The surface covered by the starting nanobody was a helical face of the target, where acidic and basic side chains lay among hydrophobic ones, together with the loop that followed it. The target was a Leucobacter transcriptional regulator with an XRE-family helix-turn-helix domain. All structures and effects on binding described here were computed, and none has been tested by experiment.

Target sequence: MVLMRQEIGDVLRDFRLQKGRTLRQVAGEASVALGYLSEVERGQKEASSEILAAVAEALQTPLSVIMGEVSERLAVIEGLSLPISSGVPDTVPAEFVSGYAPALVS

Starting nanobody: EVQLVESGGGLVQPGGSLRLSCAASDYLDNFRSIGWYRQAPGKGREFVAAISIHGLPFYADSVKGRFTISRDNSKNTVYLQMNSLRAEDTAVYYCAARGLENLLITYWGQGTQVTVSS

Residues are numbered sequentially along each chain, without an antibody numbering scheme. At the outset, the binder's Arg32, Ser33 and Arg98 converged on target Glu72, while Ser52 hydrogen-bonded to target Glu69. Binder His54 and Leu56 lay around target Phe15 and Gln18, and Phe47 and Phe58 covered target Val76. Binder Thr106 and Trp108 met the loop. Each trial was compared with the parent sequence, the best design up to that point.

## Trial 1: I105R

I105R, in CDR3, made binding more likely, by the model. Neither isoleucine nor arginine held a steady contact here, but the pose shifted. Framework residues Tyr37, Arg45 and Phe47 came to rest on target Leu80, while binder Thr106 left target Ser81 and Trp108 left target Pro83. The benefit may therefore have been indirect. This variant became the parent sequence.

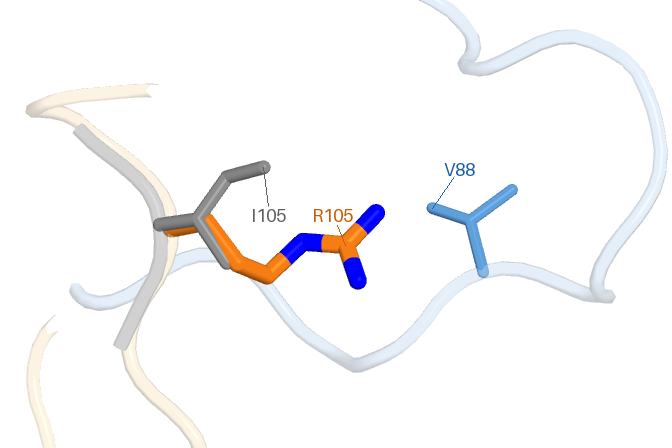
I105R near target Val88, with the old binder laid onto the new pose, the old side chain gray, the new one orange and target residues blue. Throughout, dashed lines are the polar contacts of just the one model drawn; some don't hold up in repeat predictions, and the text doesn't count them.

## Trial 2: P57G

The predicted likelihood of binding was essentially unchanged by P57G. This CDR2 proline had grazed target Asp14 and Arg73, and glycine grazed only Asp14. Binder Arg45 slipped off target Leu80 as the pose moved. The rigid proline ring appeared dispensable, but the parent sequence was retained.

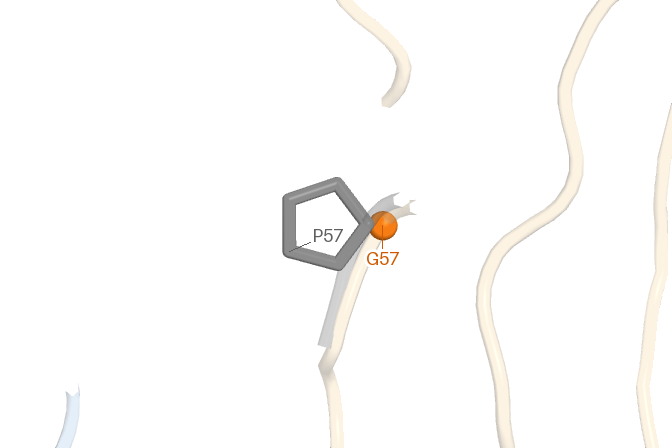
P57G, with no target residue close enough to be drawn.

## Trial 3: G55N

With G55N, the model found the nanobody about as likely to bind as before. The CDR2 glycine had no steady partner, and asparagine only brushed target Gln18. Binder Arg45 again lost target Leu80 in a shifted pose. The mutation was not kept.

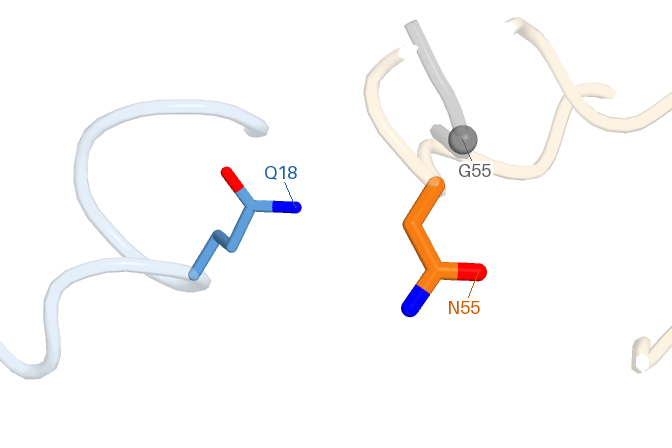
G55N beside target Gln18.

## Trial 4: L103I

L103I made no appreciable difference to the modelled chance of binding and was set aside. Although the pose shifted, neither isomer engaged the target steadily from this CDR3 position, which probably explains the indifference.

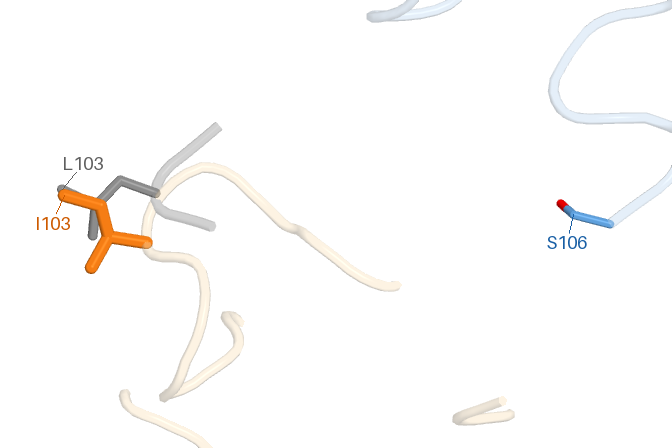
L103I, drawn with target Ser106.

## Trial 5: T106L

Binding was predicted to be about equally likely after T106L. The CDR3 threonine had lightly touched target Ile84 and Ser85, whereas leucine packed against Ser81 in a different pose. A hydrophobic side chain may gain little from so small and polar a partner. The parent sequence stood.

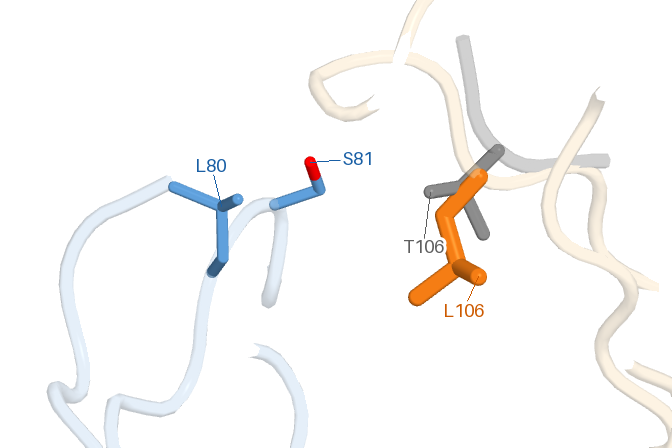
T106L near target Leu80 and Ser81, with the old binder laid onto the new pose.

## Trial 6: F58Y, R98K and E101V

Together, F58Y, R98K and E101V left the nanobody far less likely to bind, by the model, and were rejected. No reliable pose emerged. In the parent sequence, Phe58 of CDR2 packed on target Arg73 and Val76, Arg98 of CDR3 formed a salt bridge with target Glu72, and Glu101 had no steady contact. An added hydroxyl at 58 or the loss of arginine's broad guanidinium group could have been disruptive, but the effects could not be separated.

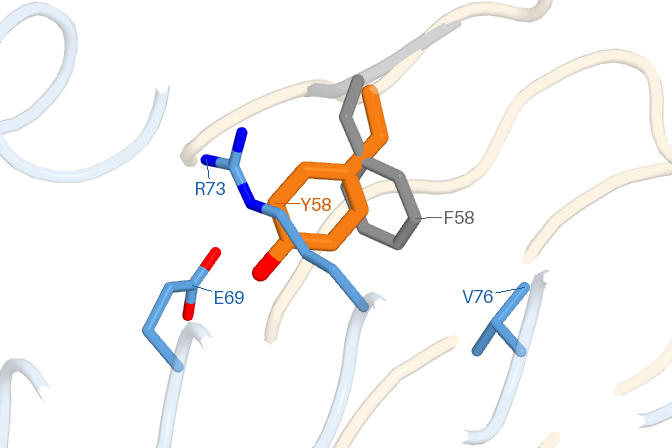
F58Y near target Glu69, Arg73 and Val76, with the variant laid onto the earlier pose.

## Trial 7: S33R, A50F and H54V

The computed chance of binding fell sharply with S33R, A50F and H54V. In CDR1, Arg33 replaced serine's hydrogen bond to target Glu72 with a salt bridge and reached Val76. In CDR2, Phe50 packed on target Glu72, Arg73 and Val76, where alanine had only skimmed Val76. Val54 kept histidine's contact with target Phe15 and backbone hydrogen bond to Gln18, but lost Val65 and a hydrogen bond to Glu69.

Binder Tyr37 also lost its hydrogen bond to the backbone of target Val76, and Arg45 and Phe47 left target Leu80. The added bulk may have displaced the framework, although no single mutation could be blamed. None was kept.

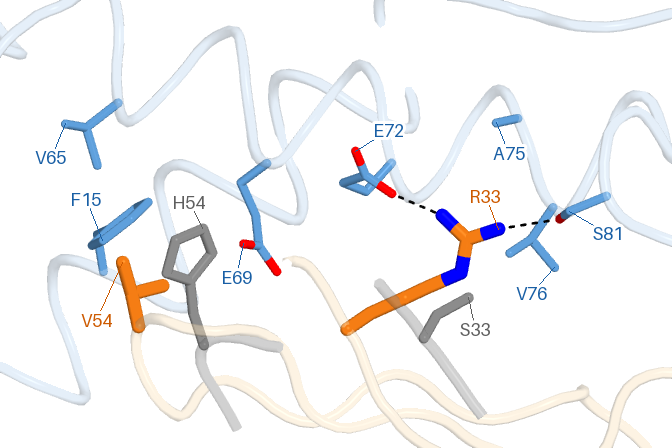
H54V and S33R with target residues including Phe15, Val65, Glu69, Glu72 and Val76.

## Trial 8: T106S

T106S left the nanobody neither more nor less likely to bind, by the model, and was not adopted. Serine gave up threonine's faint contacts with target Ile84 and Ser85, while a shift brought binder Arg45 onto Ile84. As with leucine, position 106 seemed to matter little.

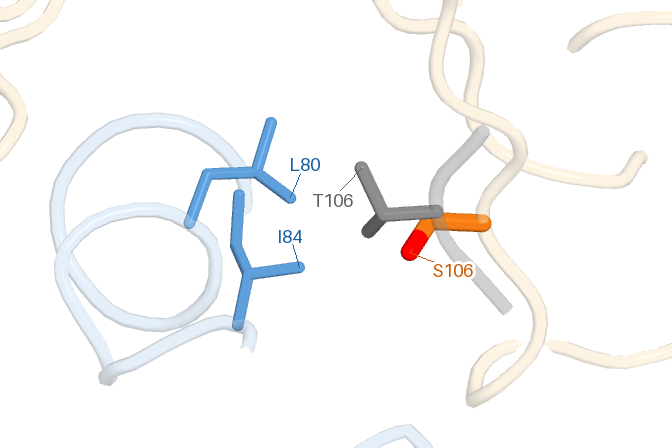
T106S near target Leu80 and Ile84.

## Trial 9: L104Y

The model gave L104Y much the same prospect of binding as the parent sequence, which was retained. This CDR3 leucine had grazed target Ser85, and in a shifted pose tyrosine grazed Asp90 and Thr91. The aromatic ring apparently found no surface to settle against.

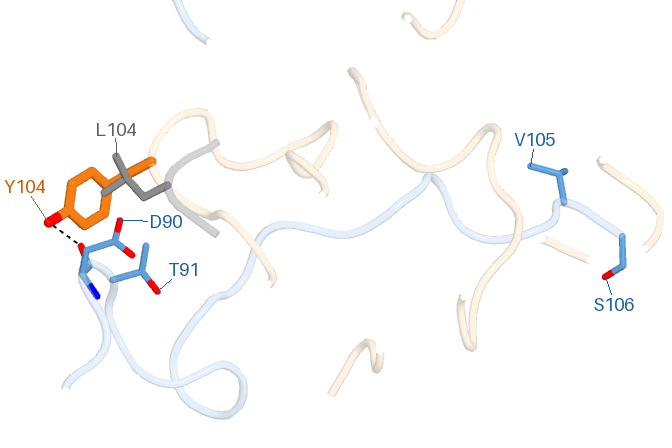
L104Y with target Asp90, Thr91, Val105 and Ser106.

## Trial 10: G55T, F58W and R105D

Combining G55T, F58W and R105D made predicted binding less likely, and the set was discarded. Thr55 gained a hydrogen bond to target Gln18, and Trp58 added target Glu72 to the partners of phenylalanine. Asp105, like arginine, made no steady contact. However, the pose shifted, costing the packing of binder Ser33 on target Glu72 and of Arg45 on Leu80, along with the hydrogen bond from Tyr37 to Val76. These losses may have outweighed the gains, though their source was not isolated.

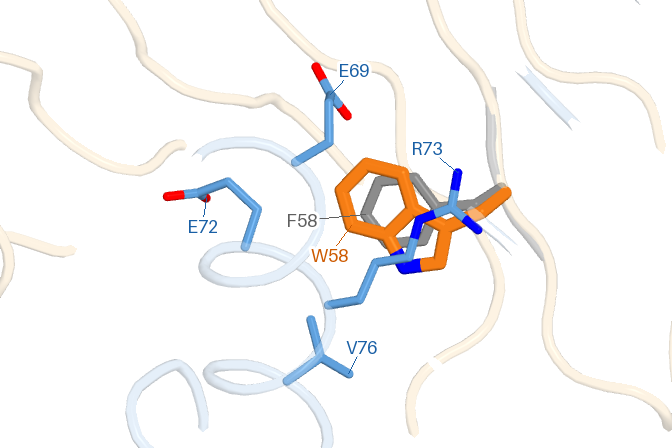
F58W among target Glu69, Glu72, Arg73 and Val76, with the old binder laid onto the new pose.

## Trial 11: N30S, G55N and L103P

A nanobody carrying N30S, G55N and L103P was more likely to bind, by the model. Position 30 in CDR1 and position 103 in CDR3 lacked steady contacts before and after, Asn55 only brushed target Gln18, and binder Phe47 left target Leu80 as the pose moved. The contacts did not explain the gain. Proline can stiffen a loop, but its contribution was not isolated, and G55N alone had been neutral. All three mutations entered the parent sequence.

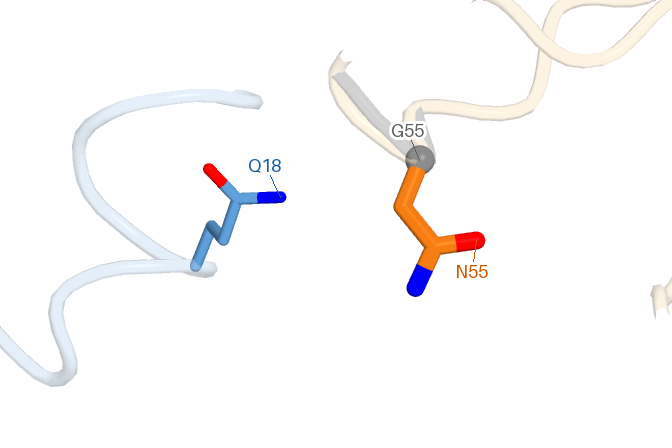
G55N beside target Gln18, with the old binder laid onto the new pose.

## Trial 12: S52G, N55F and R105N

S52G, N55F and R105N made binding far less likely in the model, which could not place the variant with confidence. Glycine removed the CDR2 hydroxyl that had hydrogen-bonded to target Glu69, whereas Asn55 had only skimmed target Gln18 and Arg105 had no steady partner. The lost hydroxyl was a plausible but unproven cause. The parent sequence remained.

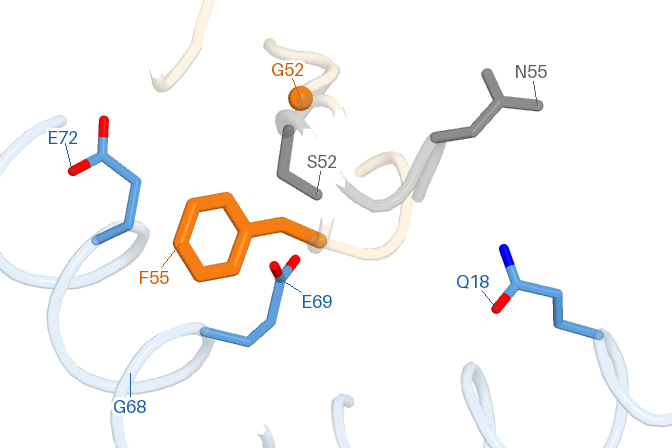
N55F and S52G near target Gln18, Gly68, Glu69 and Glu72, with the variant laid onto the earlier pose.

## Trial 13: S52F

On its own, S52F left the nanobody much less likely to bind, by the model, and was rejected. No dependable pose was found. Like glycine, phenylalanine could not supply serine's hydrogen bond to target Glu69, and its ring may also have crowded the interface. This site appeared to require a small polar side chain.

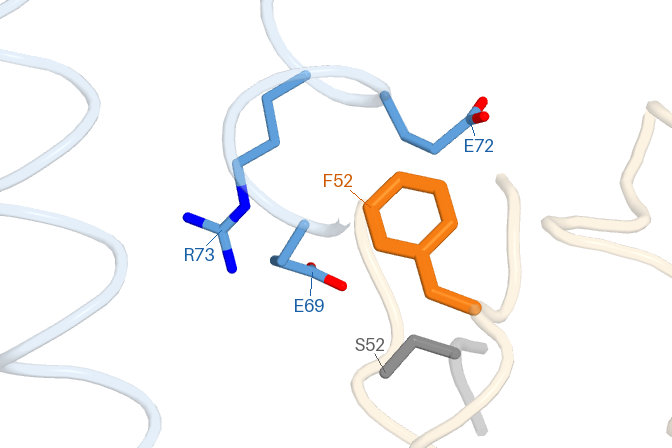
S52F near target Glu69, Glu72 and Arg73.

## Trial 14: N55L, R105I and T106S

The modelled likelihood of binding declined with N55L, R105I and T106S, so none was retained. Leu55 brushed target Gln18 as asparagine had. In a shifted pose, positions 105 and 106, previously without steady partners, made only glancing contacts: Ile105 with target Val88 and Pro89, and Ser106 with Leu80. These offered no explanation, although the decline was consistent with the earlier preference for arginine over isoleucine at 105.

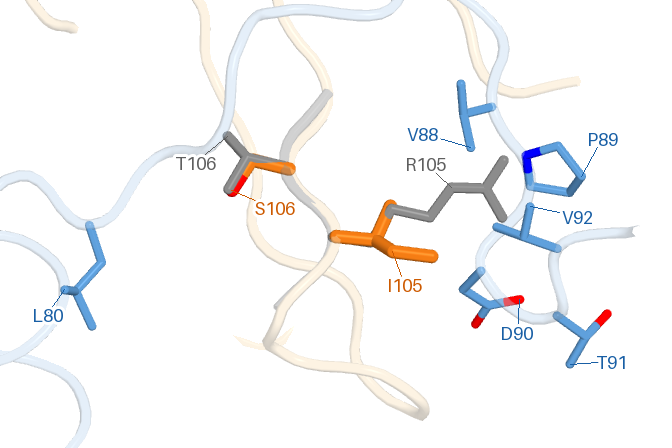
R105I and T106S near target Leu80 and Val88 to Val92, with the old binder laid onto the new pose.

## Trial 15: H54N

H54N raised the predicted likelihood of binding and was carried forward. Asparagine preserved histidine's packing on target Phe15 and backbone hydrogen bond to Gln18. As the pose shifted, it gave up Val65 and formed a hydrogen bond to Glu69, which histidine had made in an earlier parent sequence but lacked in this one. The compact amide may have been better placed to donate to that carboxylate.

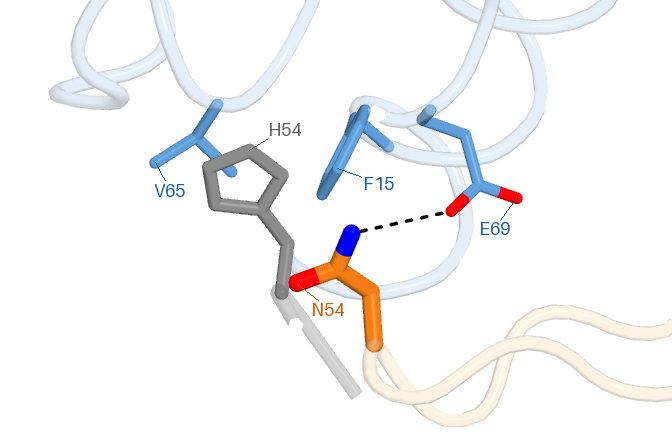
H54N with target Phe15, Val65 and Glu69.

## Trial 16: S33T, L56D and F58N

With S33T, L56D and F58N, the nanobody was far less likely to bind, by the model, and had no credible pose. Ser33 had hydrogen-bonded to target Glu72, Leu56 had packed on target Asp14, Phe15, Gln18 and Glu69, and Phe58 had covered target Arg73 and Val76. The mutations removed two hydrophobic side chains and introduced a negative charge near two acidic ones. Either could have been costly, as could the extra methyl group at 33. All were rejected.

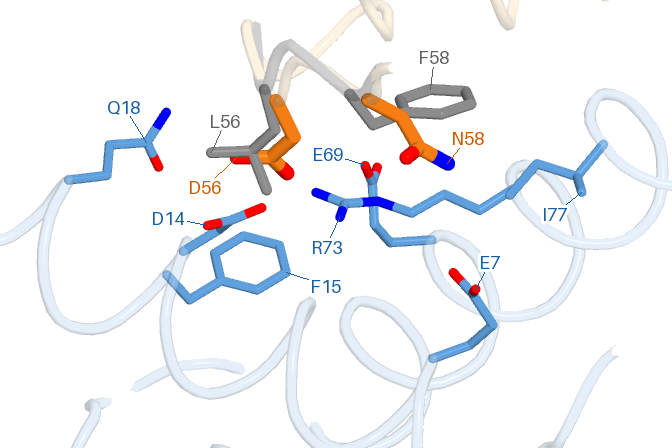
L56D and F58N near target residues including Asp14, Phe15, Glu69 and Arg73, with the variant laid onto the earlier pose.

## The final design and its interface

The best design came from trial 15 and carried N30S, H54N, G55N, L103P and I105R. By the model, it was far more likely to bind than the starting nanobody, and its interface was predicted with confidence.

Final sequence: EVQLVESGGGLVQPGGSLRLSCAASDYLDSFRSIGWYRQAPGKGREFVAAISINNLPFYADSVKGRFTISRDNSKNTVYLQMNSLRAEDTAVYYCAARGLENPLRTYWGQGTQVTVSS

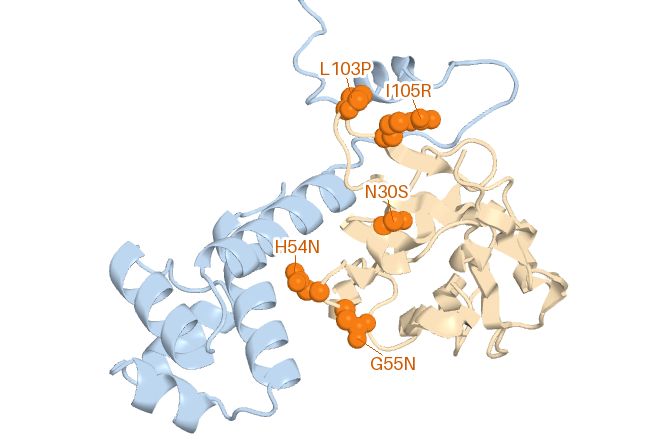
The final complex, with the target pale blue, the binder pale orange and side chains that differ from the start as orange spheres.

The predictions favored small hydrogen-bond donors, Ser52 and Asn54, facing target Glu69, and retained Arg32, Ser33 and the salt-bridging Arg98 around target Glu72. They also kept hydrophobic cover, with Leu56 against target Phe15 and its neighbors, Phe58 on target Arg73 and Val76, and Phe47 on target Val76 and Ile77. The framework completed the interface, Tyr37 bonding to the backbone of target Val76 while Arg45 and Trp108 lay along the target loop from Ser81 to Ile84.

Away from the steady contacts, the model preferred arginine to isoleucine at binder position 105 and was indifferent to the single mutations tried at 55, 57, 103, 104 and 106. It most clearly disfavored a bulky aromatic at 52. Less certainly, since they were tried only in combination, the predictions argued against added bulk at 33 and 50, an acidic side chain at 56, and replacement of Phe58 or Arg98.